Student: The target is a VapC family toxin from a type II toxin-antitoxin system of Treponema sp.: MKYLVDSQTVIDFFNGKTELLHLFDDTENIYISAMSVGVLYEKVLCADDSEKKIKICKDFCQFLNVLPVDEAVAEKYAELKNIYESVDSALLWLCATAIVNDLVLVSSNPETSKVKETVSKKF

The starting design is a 63-residue minibinder: SDDEEEDAGLSPEERARRRRERQVHDRIELAEDLQGEPLTPEEEAGARRGLRSMLLSAARRAQ

Folding the sequences together gives this model.
């Protein structure tokens, strides 16, 4: 099973959430959007010793498959936003990424269930 | 560095284990910044288990 994880799922893994214990055992099948990586880096840049911690964060992300936001994802995002006008745009970018790349979205965001085109799993 | 000298007398297996534990330690320090608050002892123990599991699984795939 190939999963797209969001930034909160990575944070929850780092916080020891029992349900995620083995999620990252097969990192060949774990994907993350460059946008979600950006959220992780944003949090680390606010920390003391951020230069060291950015390197640690980059090393972690290198175990994963980082996906760009390309034109196919952008087109899918626009289609989803037109249908789901009230759904958070950050979530729709993730859904678009998952759909275009045939990935199961792992997210705790409750609005995920509103986007019917997205295959999702909650832990 | 001191880590390199300390590793000098160790078997390859023991050096790999110590390297993985250093990686776990570094990532635990990151966890508190990502969360924005300290981990509880239970959260830290769970985080260490997950990080070890990830690193051991990656090592097995490399063989």
């Amino acid at each position: 099973m190939k999963y797209l994880v969001d930034s909160q799922t990575v944070i929850d893994f780092f916080n020891g959430k029992t349900e995620l214990l083995h999620l990252f055992d097969d990192t060949e099948n774990i994907y993350i959007s460059a946008m979600s990586v950006g959220v992780l880096y944003e949090k680390v840049l606010c920390a003391d010793d951020s230069e060291k911690k950015i390197k640690i964060c980059k090393d972690f992300c290198q175990f994963l498959n980082v996906l760009p936001v390309d034109e196919a994802v952008a087109e899918k995002y626009a289609e989803l936003k037109n249908i789901y006008e009230s759904v958070d745009s950050a979530l729709l970018w993730l859904c678009a990424t998952a759909i275009v790349n045939d990935l199961v979205l792992v997210s705790s965001n409750p609005e995920t269930s509103k986007v019917k085109e997205t295959v999702s799993k909650k832990f | 560095s001191d880590d390199e000298e300390e590793d000098a007398g160790l078997s390859p297996e023991e050096r790999a284990r110590r390297r993985r534990e250093r990686q776990v330690h570094d990532r635990i320090e990151l966890a508190e910044d990502l969360q924005g608050e300290p981990l509880t002892p239970e959260e830290e123990a769970g985080a260490r288990r997950g990080l070890r599991s990830m690193l051991l699984s990656a090592a097995r795939r490399a063989q």

How does it sit on the target?

Tutor: The structures and effects we discuss are computed predictions, plausible but not confirmed by measurement. The binder's second helix lays Leu30 and Leu34 on a hydrophobic patch around target Phe14 and Val44, while its Glu29 and Asp33 form salt bridges with target Lys52 and Lys53. The third helix sets Met54 among target Phe13, Phe24, Phe60 and Phe63, and its Arg61 holds the acidic target loop from Asp25 to Glu28. Each mutant is compared with the template, meaning the best design so far.

Student: What does S57Y do in the binder's third helix?

Tutor: Predicted affinity decreases sharply. Ser57 rests against target Asp25, and with tyrosine the binder has no reliable placement. The ring may be too large to fit beside that loop.

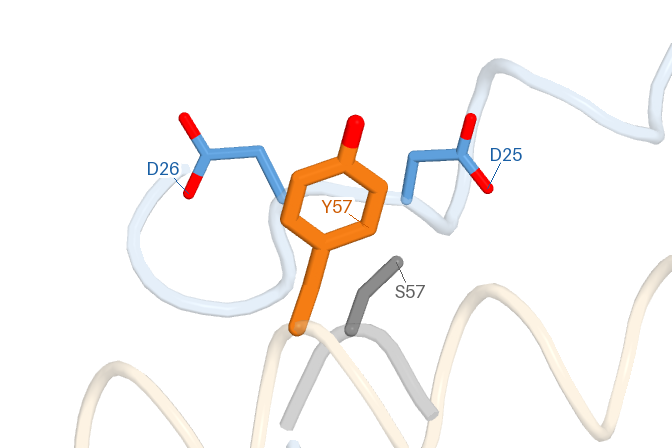
S57Y is shown near target Asp25 and Asp26, with the old side chain gray, the new one orange and target residues blue. Each close-up shows one of several predicted models, with close polar atoms joined by dashes; only those that persist from model to model count as bonds in the text.

Student: And R27P, in the second helix?

Tutor: It brings a large decrease in predicted affinity. Binder Arg27 lies against target Phe14, whereas the mutant's position is uncertain. Proline lacks a backbone amide hydrogen and probably disrupts this interface helix.

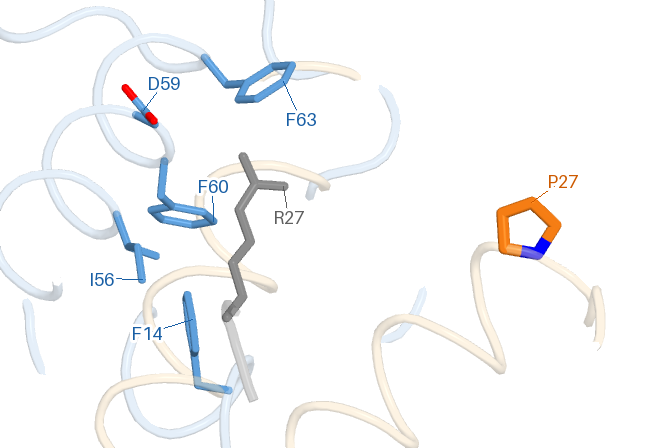
R27P is overlaid on the template's pose, near target Phe14, Ile56, Asp59, Phe60 and Phe63.

Student: How does S53L fare?

Tutor: Predicted affinity decreases greatly. In the third helix, Ser53 hydrogen-bonds to target His22 and Asp25, and leucine trades those bonds for contact with target Leu21. Among other shifts, binder Met54 loses its backbone hydrogen bond to target Asp25. The new nonpolar contact apparently cannot make up for the polar ones.

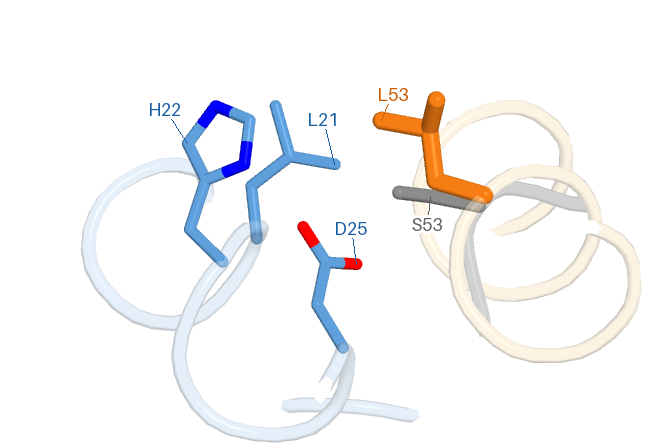
S53L appears beside target Leu21, His22 and Asp25.

Student: What about A47H, in the same helix?

Tutor: There is a steep decrease in predicted affinity. Binder Ala47 just grazes the target from Phe13 to Gly16, and histidine leaves the complex without a dependable arrangement. There is probably too little room for a ring.

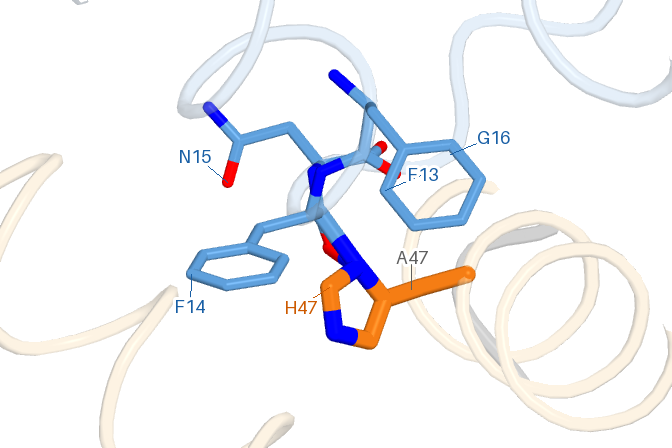
A47H is shown with target Phe13, Phe14, Asn15 and Gly16.

Student: What happens with L34Q?

Tutor: Predicted affinity decreases by a wide margin. Binder Leu34 nestles against target Phe14, Leu40 and Val44, while the mutant cannot be placed with confidence. A polar amide likely pays to shed its water on such an oily surface and gets little back.

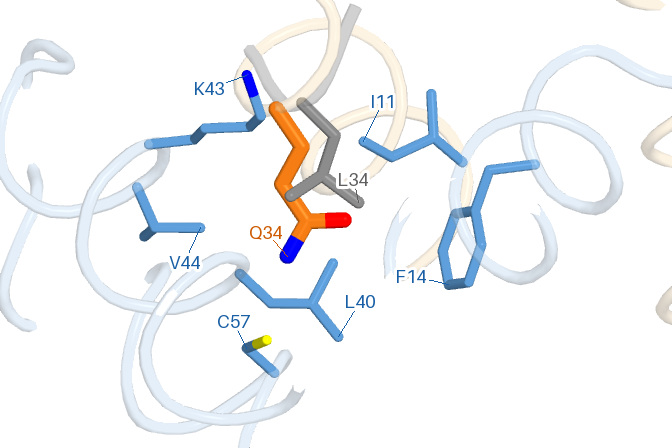
L34Q is overlaid on the template's pose, among target residues including Phe14, Leu40 and Val44.

Student: And E43F, in the third helix?

Tutor: This substitution decreases predicted affinity. Glutamate and phenylalanine both merely brush target Asn15 and Gly16, so the contacts do not explain the loss.

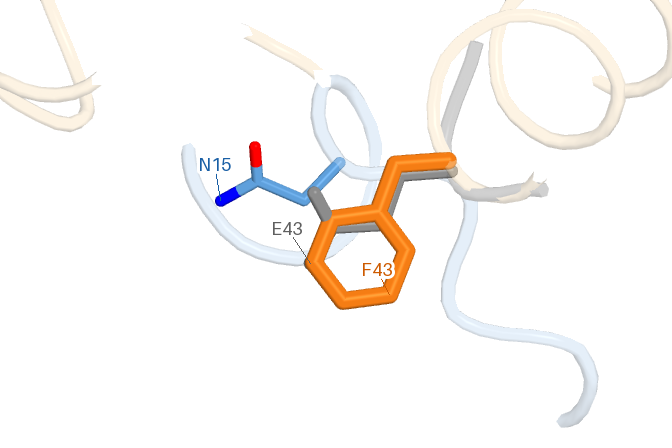
E43F appears near target Asn15.

Student: What does L30F do?

Tutor: Predicted affinity decreases. Binder Leu30 fits against target Phe14, Val44, Ile56 and Cys57. Phenylalanine keeps these and adds target Lys53, but binder Asp26 loses target Ile56, and binder Leu34 loses target Leu40. The larger ring seems to disturb its neighbors' fit.

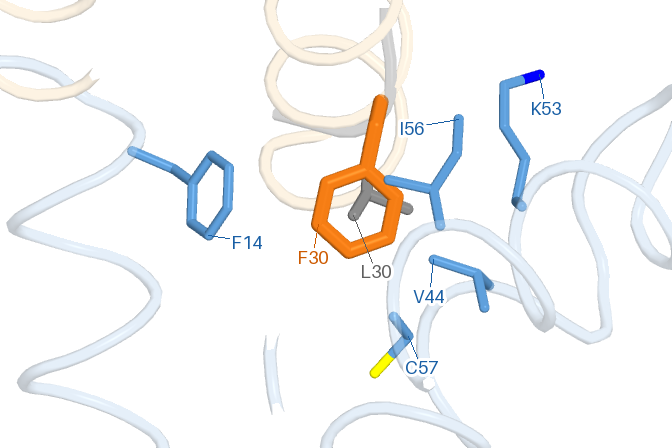
L30F is shown among target Phe14, Val44, Lys53, Ile56 and Cys57.

Student: How about A31V, one position along?

Tutor: Predicted affinity decreases sharply. Binder Ala31 sits directly against target Phe14, and no trustworthy arrangement emerges with valine. Its branched side chain may crowd the ring, and it also suits helices less well.

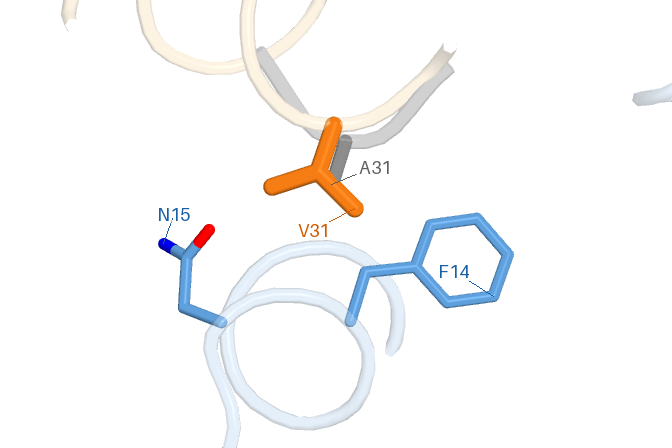
A31V appears beside target Phe14 and Asn15.

Student: What about Q23M, also in the second helix?

Tutor: Predicted affinity increases. Binder Gln23 has no lasting target contact, whereas methionine reaches target Phe63. Its flexible, nonpolar side chain probably extends the hydrophobic interface around a ring that the third helix already touches. This mutant becomes the template.

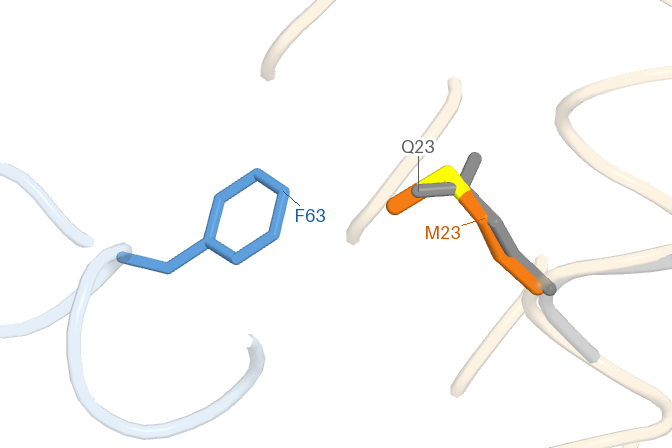
Q23M is shown with target Phe63.

Student: How does R49N fare?

Tutor: It decreases predicted affinity. On the third helix, both arginine and asparagine only skim target Leu21. Binder Leu34 gains contact with target Lys43, but that gives no clear reason for the result.

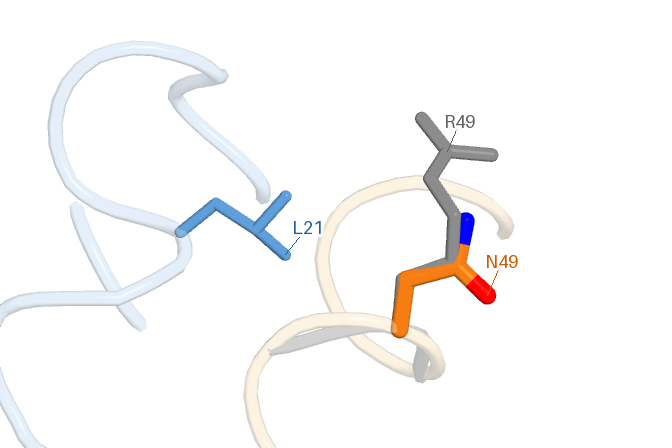
R49N appears near target Leu21.

Student: And E43D?

Tutor: Predicted affinity is essentially unchanged. Aspartate keeps the negative charge and the faint contact with target Asn15 and Gly16. Given the phenylalanine result, charge or polarity may matter more here than length. The template keeps Glu43.

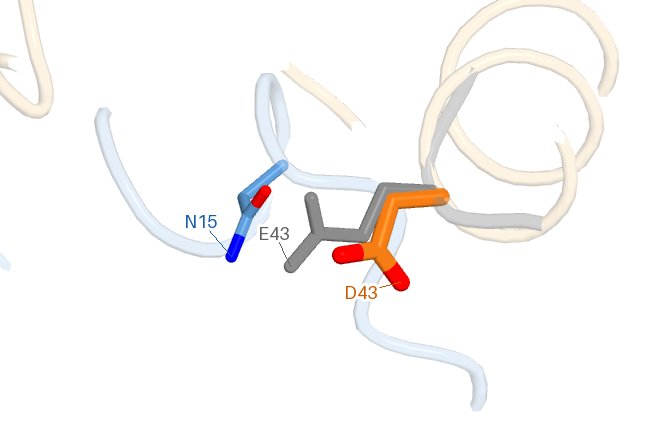
E43D is shown near target Asn15.

Student: What does Q35E do in the second helix?

Tutor: Predicted affinity decreases. Either residue lies against target Asn15 and hydrogen-bonds to it, but in the mutant, binder Arg27 loses contact with target Phe14. That loss may contribute, as may the cost of partly burying a charge where a neutral amide suffices.

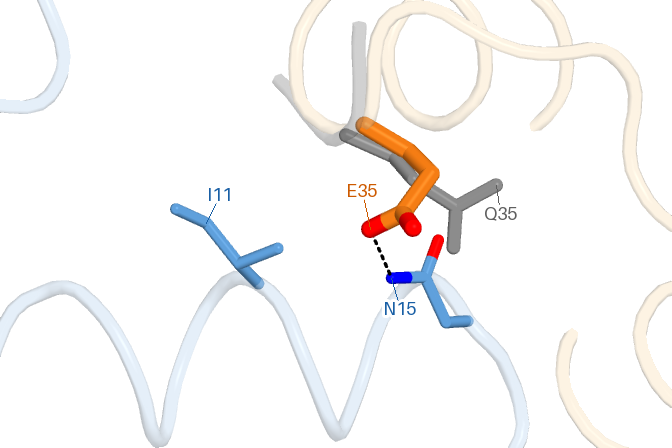
Q35E appears with target Ile11 and Asn15.

Student: What happens with R49D?

Tutor: The result is a decrease in predicted affinity. Contact with target Leu21 stays marginal, while binder Leu34 exchanges target Val44 for Lys43. Since asparagine also does worse here, arginine's positive charge or stronger helix preference may be useful.

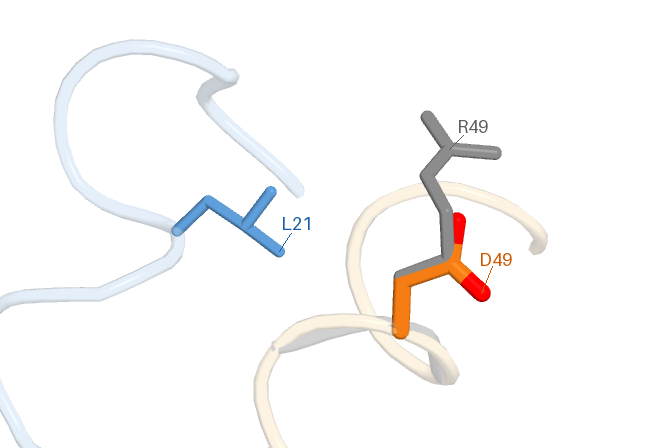
R49D is shown near target Leu21.

Student: How about R27K?

Tutor: This substitution increases predicted affinity. Lysine keeps arginine's contact with target Phe14, adds target Phe60 and forms a salt bridge with target Asp59. A hydrocarbon stem with a charged tip seems well matched to aromatic rings bordered by an acid. Lys27 joins Met23 in the template.

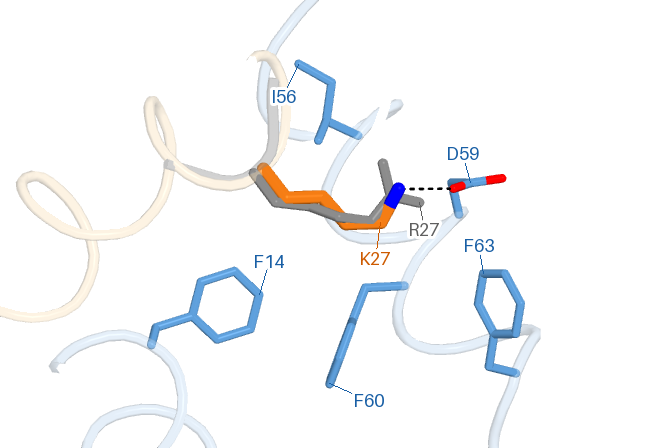
R27K appears among target Phe14, Ile56, Asp59, Phe60 and Phe63.

Student: And H25D, in the same helix?

Tutor: Predicted affinity increases. Neither residue at binder position 25 touches the target consistently, so contacts do not account for it. An effect on the binder's own charge balance is possible. The template takes on this substitution too.

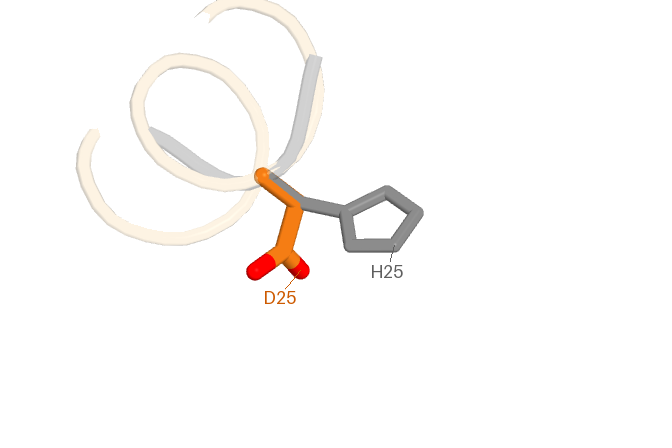
H25D is shown with no target residue close enough to draw.

Student: What does A47G do?

Tutor: Predicted affinity stays about level. In the current template, Ala47 rests on target Phe14, while glycine hardly reaches that stretch. Binder Leu34 gains contact with target Val44, and binder Arg61 loses its salt bridge to target Asp26. These shifts may offset one another, and Ala47 stays.

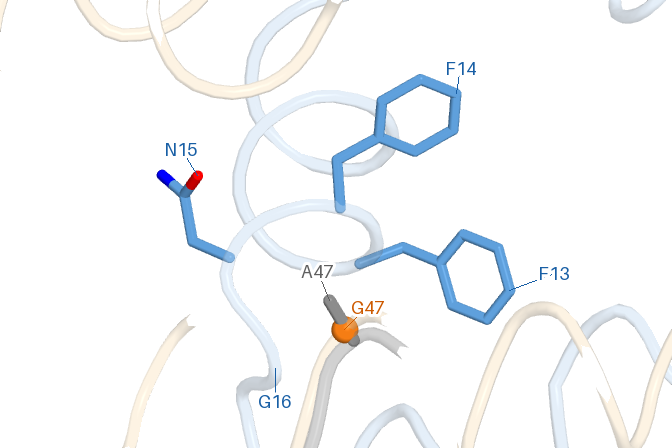
A47G appears beside target Phe13, Phe14, Asn15 and Gly16.

Student: Which design is best overall?

Tutor: The one carrying Q23M, H25D and R27K, whose predicted affinity is far above that of the start: SDDEEEDAGLSPEERARRRRERMVDDKIELAEDLQGEPLTPEEEAGARRGLRSMLLSAARRAQ

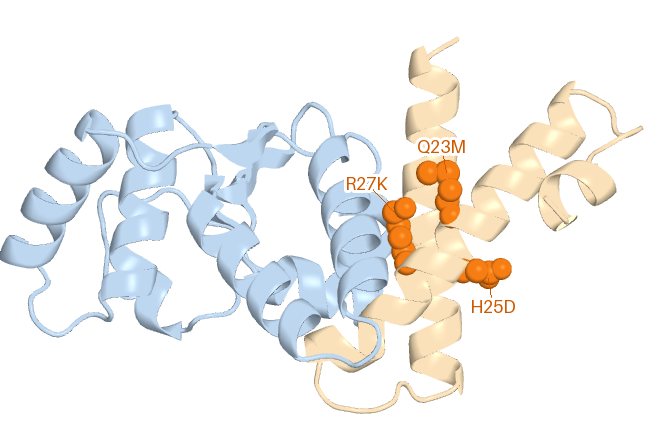
The final complex shows the target in pale blue and the binder in pale orange, with the Q23M, H25D and R27K side chains as orange spheres.

Student: So what does this target want from a binder?

Tutor: The predictions favor closely fitted nonpolar side chains over the target's hydrophobic surface. Binder Leu30, Ala31 and Leu34 cover the region around target Phe14, Met23 reaches target Phe63, and Lys27 combines aromatic contact with a salt bridge to target Asp59. Binder Leu51, Met54, Leu55 and Ala58 also meet the target's phenylalanines, though no mutant tests them.

Around that core, they favor polar partners: neutral Gln35 for target Asn15, and small Ser53 and Ser57 beside target Asp25. The salt bridges from binder Glu29, Asp33 and Arg61 persist, also untested. Among binder positions with little or no contact, aspartate is preferred at 25, an acid at 43 and arginine at 49.

On the binder, the changes most worth avoiding are added bulk at 31, 47 and 57, leucine at 53, a polar amide at 34 and proline at 27. Phenylalanine at 30 and glutamate at 35 carry smaller but clear predicted costs.